# Editing a minibinder against a Pectinidae death domain-containing protein

The starting design is a 63-residue minibinder that lays its first two helices against a helical surface of a death domain-containing protein from Pectinidae, the scallops. The target sequence may represent a single domain of that protein.

Target: MAQTATSMTPEQVKKIEANYAEIVKNVQADDIMDYFVDQGYFSIEDVVEDIMRGKTPQDQIERLVMLLHQKRSKAGIFDFFLNQLAEHSNEDLAKKIRETEKRPIQVSENGAGDDRYPEIPEKLKIKSVTDKYAMFLSKTFPPQKLIAFGACLGFNDVEISQVQADNEKYGGSTVIHQLIVRWKNRTGRSATLGTLHNLFQEHSDDIDLNSEAYAKALDKIIKS

Starting design: MSPEELRLVREVLRYFLRELERRGDSVEALKAMYEAYREARVEGDPDEAVRRLRRKMEEILRR

The predicted pose of the binder on its target:
């Protein structure tokens, strides 16, 4: 009796996200997407109404990776994805993804005094995140990292995709803003700038936050 | 069929799907076209695979 593969773990999600740029650059969605349908990971609607609506090969593989995250609960999908890469001229990338370290390189093993993000004043840590603060913060995040950002806030791929579908016509910063607002509403009284800052710091490698822009956003929050 | 030959077949599929979408055809038509492609993948001859896709497209257009 063989144990079937499990849902994609948070570690496996991070391995894909850490290699996202290389996936987009080198992987052709056309080469692999129909095998995902064969295995029941994707529906035909996923292919014809999402992936194939991408206007460039890059758009298509980005949509495929988003579907991969949305379907992450399906057993075996991570290993299947890597096998498809290996079978379709991307075996070095598949190996790289599997062997990617889950945690960031220990460049800042001290932890304290990390210059990557500014220190947040103690009195600001206890302030509740308002819609205005969320607006200032939304401008600091690259929209291309939407999946990583949503995961940082604790959203699953379905939730992230829904917010994206509802808001993408208003721009990427609006999607980010709405994710922060939904996080705030879900988190309740614990939705403070300190809590949010800690999430960003803990996931800094994943979300690629611009430290200068973040410092400016914090400055605006202080002066508001 | 070789990887390159299959890619050419998928380019034909993409063209047909875009034409069906431009015409405003139903999701059922798009799915039927894609299913025809999936059946055609087993052809050893890419020209025969393309002919199967073309025949399916003609069938859909006749309704």
């Amino acid at each position: 009796m063989a144990q079937t593969a499990t849902s994609m773990t948070p570690e496996q999600v991070k391995k894909i996200e850490a290699n996202y740029a290389e996936i987009v650059k080198n992987v052709q969605a056309d080469d692999i997407m129909d095998y995902f349908v064969d295995q029941g990971y994707f529906s035909i609607e996923d292919v014809v109404e999402d992936i194939m609506r991408g206007k460039t090969p890059q758009d298509q593989i980005e949509r495929l990776v988003m579907l991969l995250h949305q379907k992450r609960s399906k057993a075996g999908i991570f290993d299947f994805f890597l096998n498809q890469l290996a079978e379709h001229s991307n075996e070095d990338l598949a190996k790289k993804i599997r062997e990617t370290e889950k945690r960031p390189i220990q460049v800042s093993e001290n932890g304290a005094g990390d210059d990557r993000y500014p220190e947040i004043p103690e009195k600001l840590k206890i302030k509740s995140v308002t819609d205005k603060y969320a607006m200032f913060l939304s401008k600091t995040f690259p929209p291309q990292k939407l999946i990583a950002f949503g995961a940082c806030l604790g959203f699953n791929d379905v939730e992230i995709s829904q917010v994206q579908a509802d808001n993408e016509k208003y721009g990427g910063s609006t999607v980010i803003h709405q994710l922060i607002v939904r996080w705030k509403n879900r988190t309740g009284r614990s939705a403070t700038l300190g809590t949010l800052h800690n999430l960003f710091q803990e996931h800094s490698d994943d979300i690629d936050l611009n430290s200068e822009a973040y410092a400016k956003a914090l400055d605006k929050i202080i002066k508001s | 069929m070789s990887p390159e030959e299959l890619r050419l077949v998928r380019e034909v599929l993409r063209y047909f799907l875009r034409e069906l979408e431009r015409r405003g055809d139903s999701v059922e038509a798009l799915k039927a076209m894609y299913e025809a492609y999936r059946e055609a993948r087993v052809e050893g001859d890419p020209d025969e695979a393309v002919r199967r896709l073309r025949r399916k497209m003609e069938e859909i257009l006749r309704r």

Every structure and outcome here comes from computation, and none from a measurement of binding.

On the binder's first helix, Arg7 and Arg10 form salt bridges with target Asp31, Arg14 pairs with target Asp30, and Leu17 rests on target Met52. On the second, Tyr34 lies against target Ile44, Val47 and Val48, while Tyr37, Arg38 and Arg41 meet the acidic patch formed by target Asp34 and Asp38. Each candidate makes one edit to the working design, the best binder so far, and is compared with it.

## Tyrosine in place of Arg41

With tyrosine in place of Arg41 on the second helix, predicted binding is reduced. The arginine forms salt bridges with target Asp34 and Asp38, which a neutral ring cannot do. The candidate has no reliable pose, so the lost charge pairing is only a likely cause. Arg41 stays.

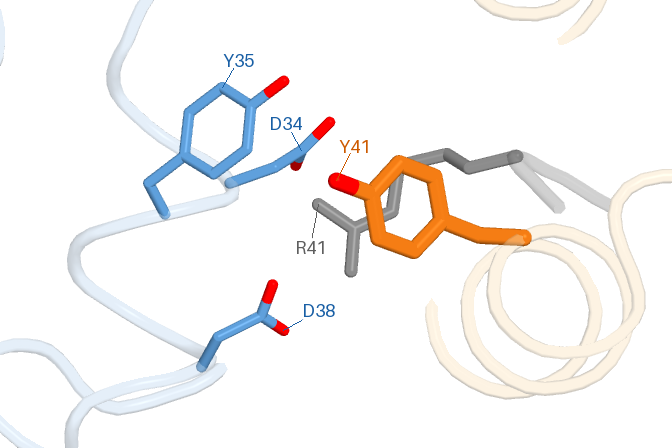
Tyrosine (new, orange) in place of Arg41 (old, gray), with target Asp34, Tyr35 and Asp38 in blue. The close-ups each come from a single predicted structure, whose polar contacts are dashed; only those that persist from model to model count as bonds in the text.

## Histidine in place of Arg18

Histidine in place of Arg18 leaves predicted binding unchanged. From the first helix, the arginine only grazes target Gly54, Lys55 and Gln60, and the histidine just reaches target Met52. Neither appears to contribute much, and the edit is set aside.

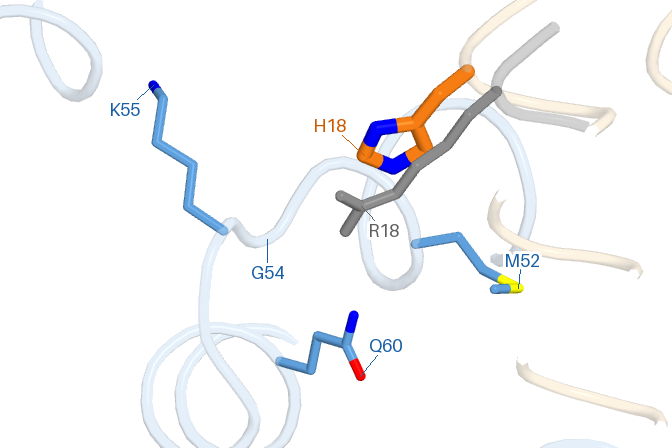
Histidine in place of Arg18, with target Met52, Gly54, Lys55 and Gln60.

## Leucine in place of Arg38

Leucine in place of Arg38 improves predicted binding. On the second helix, the arginine pairs with target Asp38, hydrogen-bonds to the backbone of target Asp34 and leans on target Val37. Leucine instead packs against target Asp34 and Ile44, and elsewhere binder Arg7 loses its salt bridge to target Asp31.

Exposed salt bridges often yield little because water competes for the charges, so nonpolar contact with target Ile44 may be worth more here. This candidate becomes the working design, and Leu38 is carried forward.

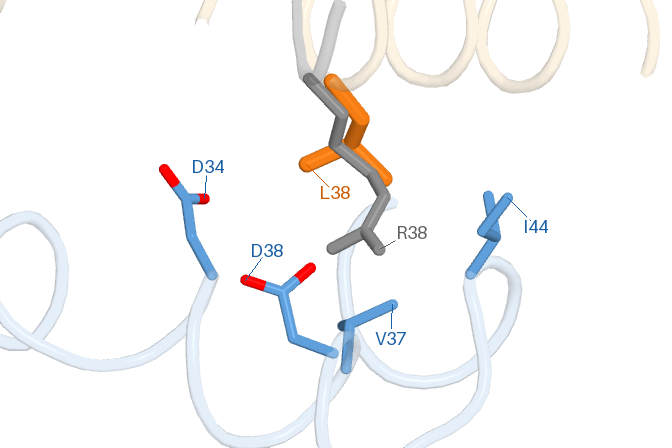
Leucine in place of Arg38, with target Asp34, Val37, Asp38 and Ile44.

## Valine in place of Lys31

The candidate with valine in place of Lys31 scores about level with the working design. Both side chains reach from the second helix to target Ile44 and Glu45, suggesting that valine can stand in for lysine's hydrocarbon stem. Binder Arg10 gains a salt bridge to target Asp34 without evident benefit, and Lys31 is kept.

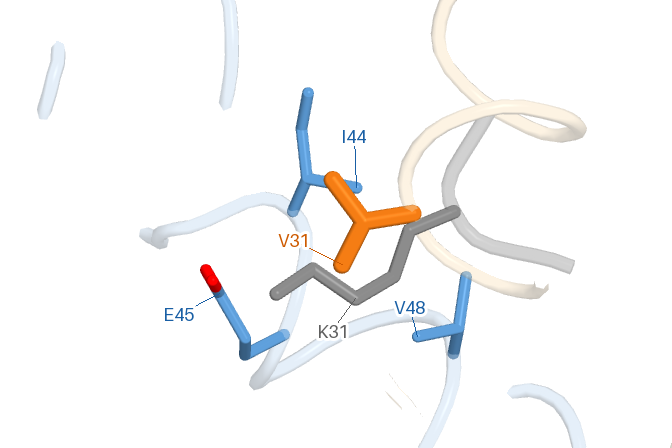
Valine in place of Lys31, with target Ile44, Glu45 and Val48.

## Arginine in place of Tyr37

Arginine in place of Tyr37 reduces predicted binding. The tyrosine, on the second helix, lies against target Asp34 and hydrogen-bonds to it. Arginine keeps the packing, forms salt bridges with target Asp30 and Asp34, and hydrogen-bonds to the backbone of the former. These seemingly favorable contacts do not explain the loss. Tyr37 remains.

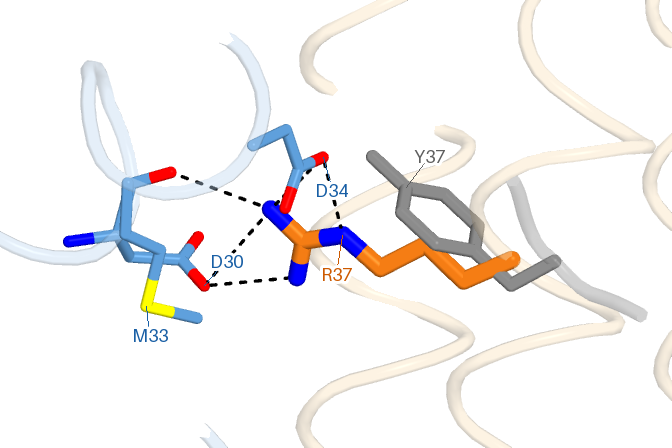
Arginine in place of Tyr37, with target Asp30, Met33 and Asp34.

## Lysine in place of Arg41

With lysine in place of Arg41, the candidate scores below the working design. At this stage the arginine pairs only with target Asp38. Lysine pairs with target Asp34 as well, but binder Tyr34 loses the hydrogen bond it now makes to that aspartate. Lysine may be competing with the tyrosine for a partner, and positive charge alone seems insufficient. The edit is dropped.

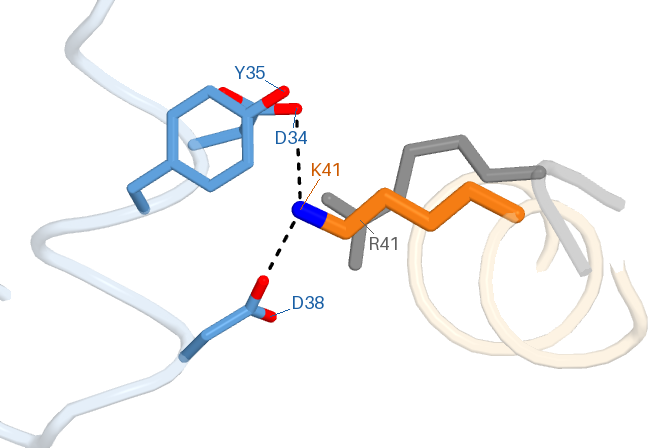
Lysine in place of Arg41, with target Asp34, Tyr35 and Asp38.

## Isoleucine in place of Tyr34

Isoleucine in place of Tyr34 greatly reduces predicted binding. The tyrosine on the second helix covers target Ile44, Val47, Val48 and Met52 while hydrogen-bonding to target Asp34. Isoleucine touches target Ile44, Val48 and Glu49, and the binder shifts.

In the new pose, binder Pro3 meets target Tyr35, and binder Arg7 and Arg10 gain salt bridges to target Asp31 and Asp30, respectively. Binder Val27 leaves target Glu49, and binder Lys31 and Glu35 leave target Ile44. A short, branched side chain probably cannot seat the helix as the ring does, so Tyr34 stays.

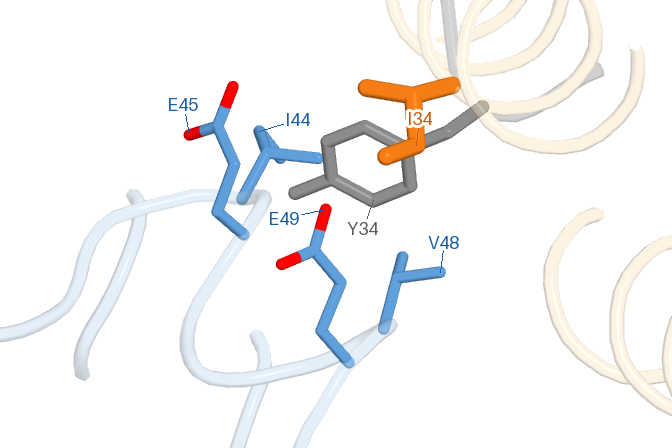
Isoleucine in place of Tyr34, with the old binder laid onto the new pose beside target Ile44, Glu45, Val48 and Glu49.

## Glycine in place of Arg41

The candidate carrying glycine in place of Arg41 scores far below the working design. No side chain remains to pair with target Asp38, and glycine's flexibility may also weaken the helix. Both are inferences, since the binder cannot be placed with confidence. The edit is discarded.

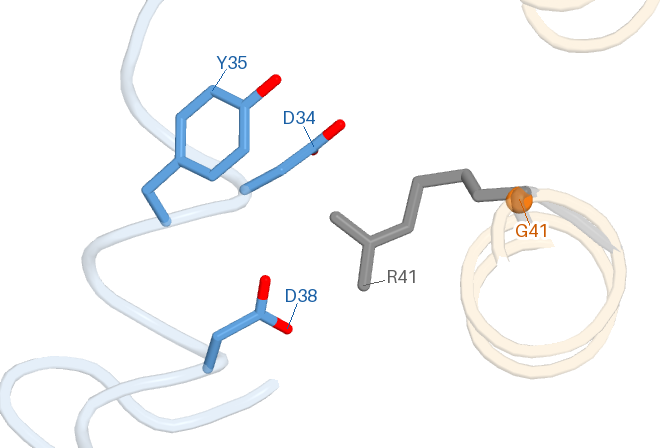
Glycine in place of Arg41, laid onto the earlier design's pose, with target Asp34, Tyr35 and Asp38.

## Leucine in place of Glu35

Predicted binding is unchanged with leucine in place of Glu35. Either side chain rests on target Ile44 from the second helix, and leucine finds no new partner. Added hydrophobicity near that residue apparently does not help from every position. Glu35 is retained.

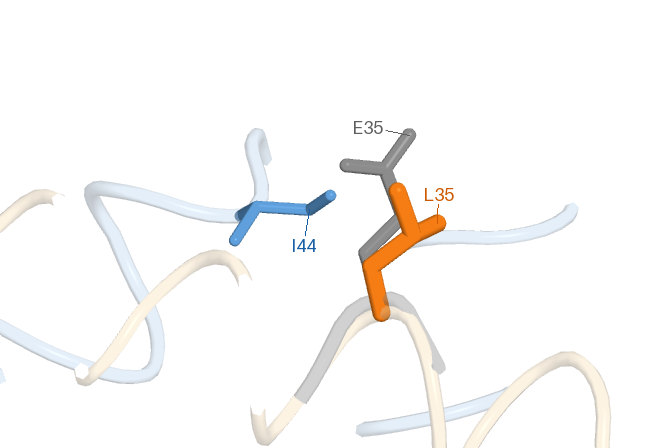
Leucine in place of Glu35, with target Ile44.

## Glutamate in place of Arg41

With glutamate in place of Arg41, predicted binding is sharply reduced. The edit removes the partner of target Asp38 and would bring a negative charge to an acidic patch. Repulsion is a plausible cause, though there is no dependable pose to inspect. The working design keeps its arginine.

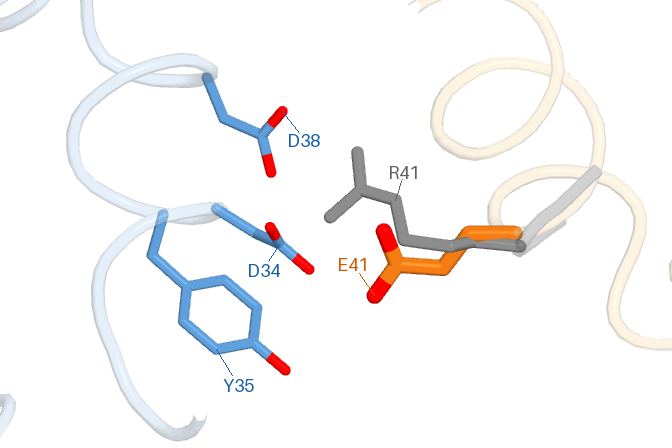
Glutamate in place of Arg41, laid onto the earlier design's pose, with target Asp34, Tyr35 and Asp38.

## Isoleucine in place of Lys31

Isoleucine in place of Lys31 makes no clear difference to predicted binding. Like valine, it preserves the packing against target Ile44 and Glu45. Binder Arg14 also regains contact with target Met52 and a hydrogen bond to target Gln60, both present at the start but absent from the working design. The edit is not adopted.

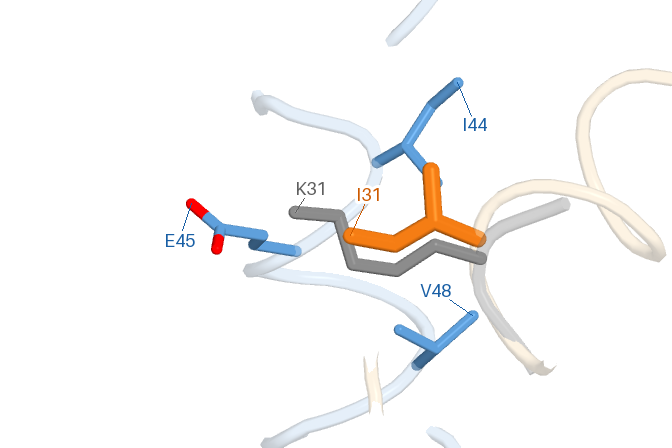
Isoleucine in place of Lys31, with target Ile44, Glu45 and Val48.

## Alanine in place of Asp25

Alanine in place of Asp25 scores on a par with the working design. The position lies in a binder loop, where neither residue makes lasting contact with the target, which probably explains why removing the charge matters so little. Asp25 stays.

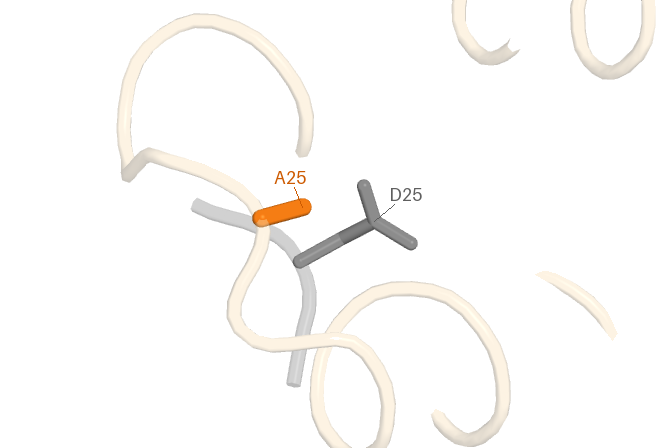
Alanine in place of Asp25, with no target residue near enough to be drawn.

## Tyrosine in place of Arg14

Predicted binding is reduced with tyrosine in place of Arg14. This first-helix arginine forms a salt bridge with target Asp30, whereas the ring lies against target Asp30, Met33 and Met52. Trading a salt bridge for packing helps at binder position 38, but here the charge pair seems the more valuable. Arg14 is kept.

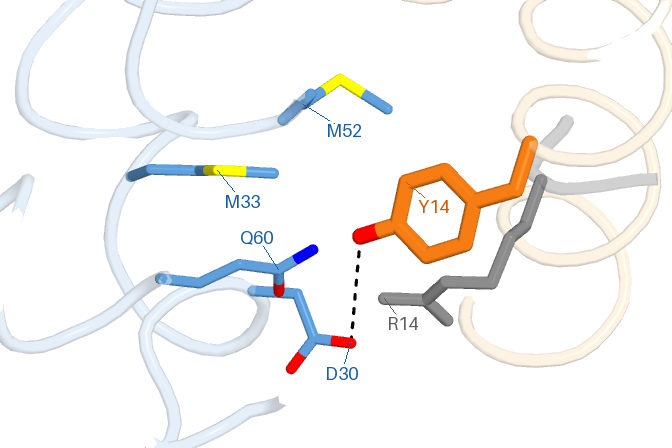
Tyrosine in place of Arg14, with target Asp30, Met33, Met52 and Gln60.

## Tryptophan in place of Lys31

Tryptophan in place of Lys31 scores far below the working design. Lysine, valine and isoleucine all fit against target Ile44 and Glu45, but this candidate yields no trustworthy pose. The large, rigid indole may be too bulky for the space. The edit is rejected.

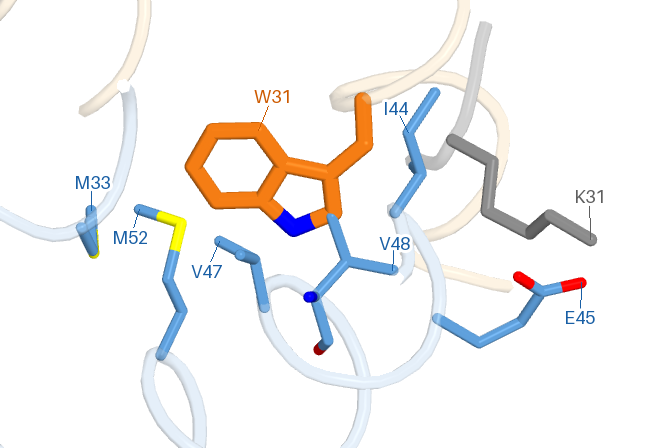
Tryptophan in place of Lys31, laid onto the earlier design's pose, with target Met33, Ile44, Glu45, Val47, Val48 and Met52.

## Histidine in place of Tyr34

With histidine in place of Tyr34, predicted binding is greatly reduced. The binder's placement is too uncertain to assign contacts. A smaller, more polar ring probably covers target Ile44, Val47, Val48 and Met52 poorly, and may fall short of target Asp34. Tyr34 is again retained.

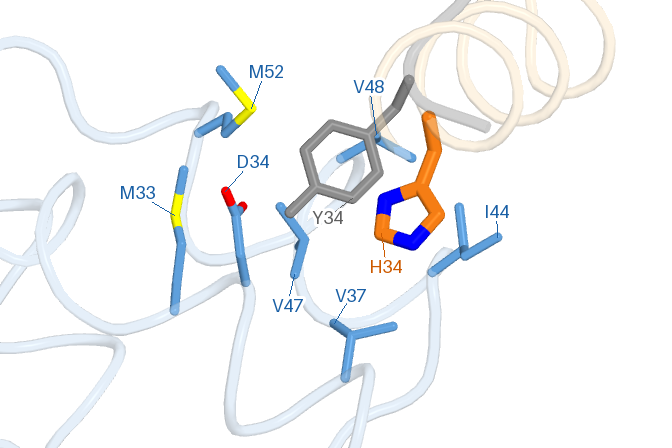
Histidine in place of Tyr34, laid onto the earlier design's pose, with target Met33, Asp34, Val37, Ile44, Val47, Val48 and Met52.

## Alanine in place of Lys31

Alanine in place of Lys31 leaves predicted binding essentially unchanged. Lysine's packing against target Ile44 and Glu45 dwindles to glancing contact with those residues and target Val48, while binder Arg14 again recovers its contacts with target Met52 and Gln60. Position 31 thus seems to need little side chain, although it limits bulk. Lys31 stays.

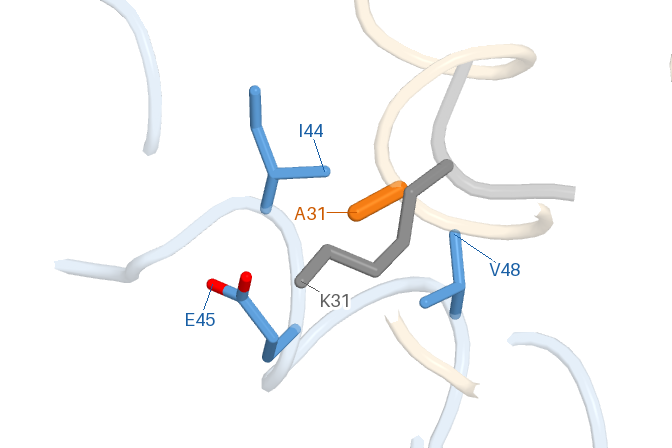
Alanine in place of Lys31, with target Ile44, Glu45 and Val48.

## Methionine in place of Leu17

Methionine in place of Leu17 greatly improves predicted binding. From the first helix, leucine reaches target Met52, while methionine reaches target Val48 as well. Binder Arg14 also regains its packing against target Met52 and its hydrogen bond to target Gln60.

Those Arg14 contacts appear without benefit when isoleucine or alanine occupies binder position 31. The likelier source of the gain is therefore methionine's longer, flexible chain fitting the nonpolar patch. This candidate becomes the working design, carrying Met17 alongside Leu38.

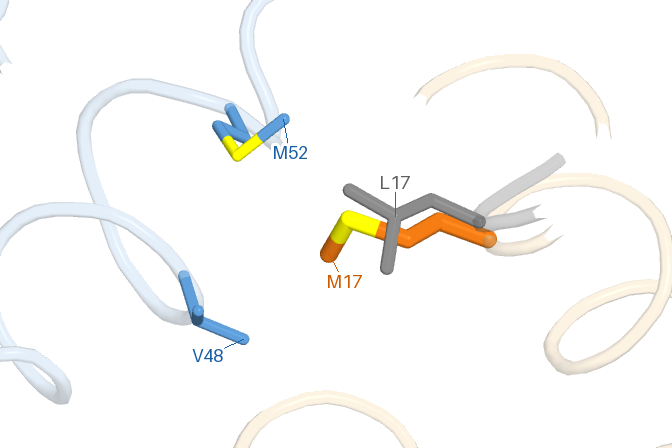
Methionine in place of Leu17, with target Val48 and Met52.

## Arginine in place of Pro3

With arginine in place of Pro3, predicted binding is unchanged. The proline, at the start of the first helix, has no persistent target contact. Arginine hydrogen-bonds to target Ser89, and binder Arg7 recovers its salt bridge to target Asp31. These peripheral contacts may be too exposed to add much, and Pro3 remains.

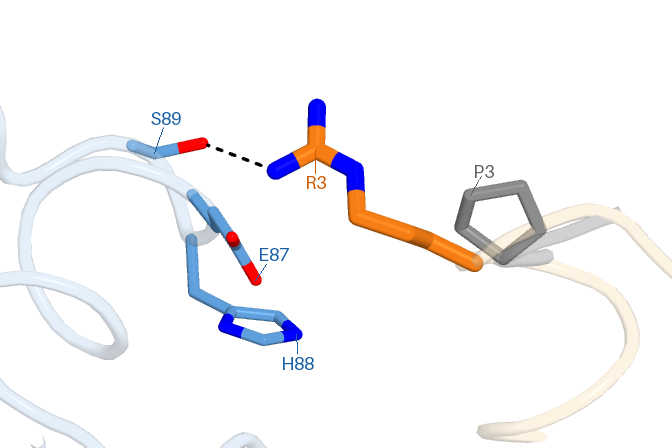
Arginine in place of Pro3, with target Glu87, His88 and Ser89.

## The design with Met17 and Leu38

The best design overall has leucine in place of Arg38 and methionine in place of Leu17. It scores far above the starting design, and its interface is predicted with confidence.

Final design: MSPEELRLVREVLRYFMRELERRGDSVEALKAMYEAYLEARVEGDPDEAVRRLRRKMEEILRR

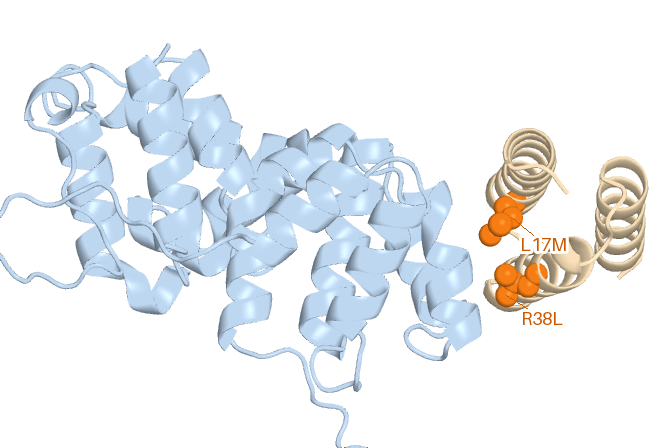
The whole final complex, with the target pale blue, the binder pale orange and the side chains that differ from the start as orange spheres.

## What this target wants from a binder

The predictions favor well-fitted nonpolar cover over target Ile44, Val47, Val48 and Met52. Binder Tyr34 spans this patch and hydrogen-bonds to target Asp34, with a flexible methionine at binder position 17 and a leucine at 38 extending the packing.

Along the neighboring acidic surface, they favor arginine at binder positions 14 and 41, paired with target Asp30 and Asp38, and tyrosine at 37, hydrogen-bonded to target Asp34. Binder Arg10 also pairs with target Asp31, though no edit tests its importance.

The edits tried at binder positions 3, 18, 25 and 35 make little predicted difference, and position 31 accepts alanine, valine or isoleucine. The predictions argue against tryptophan at 31, smaller substitutes for Tyr34, tyrosine at 14 and arginine at 37. They also disfavor every replacement tried for Arg41, above all glycine and glutamate.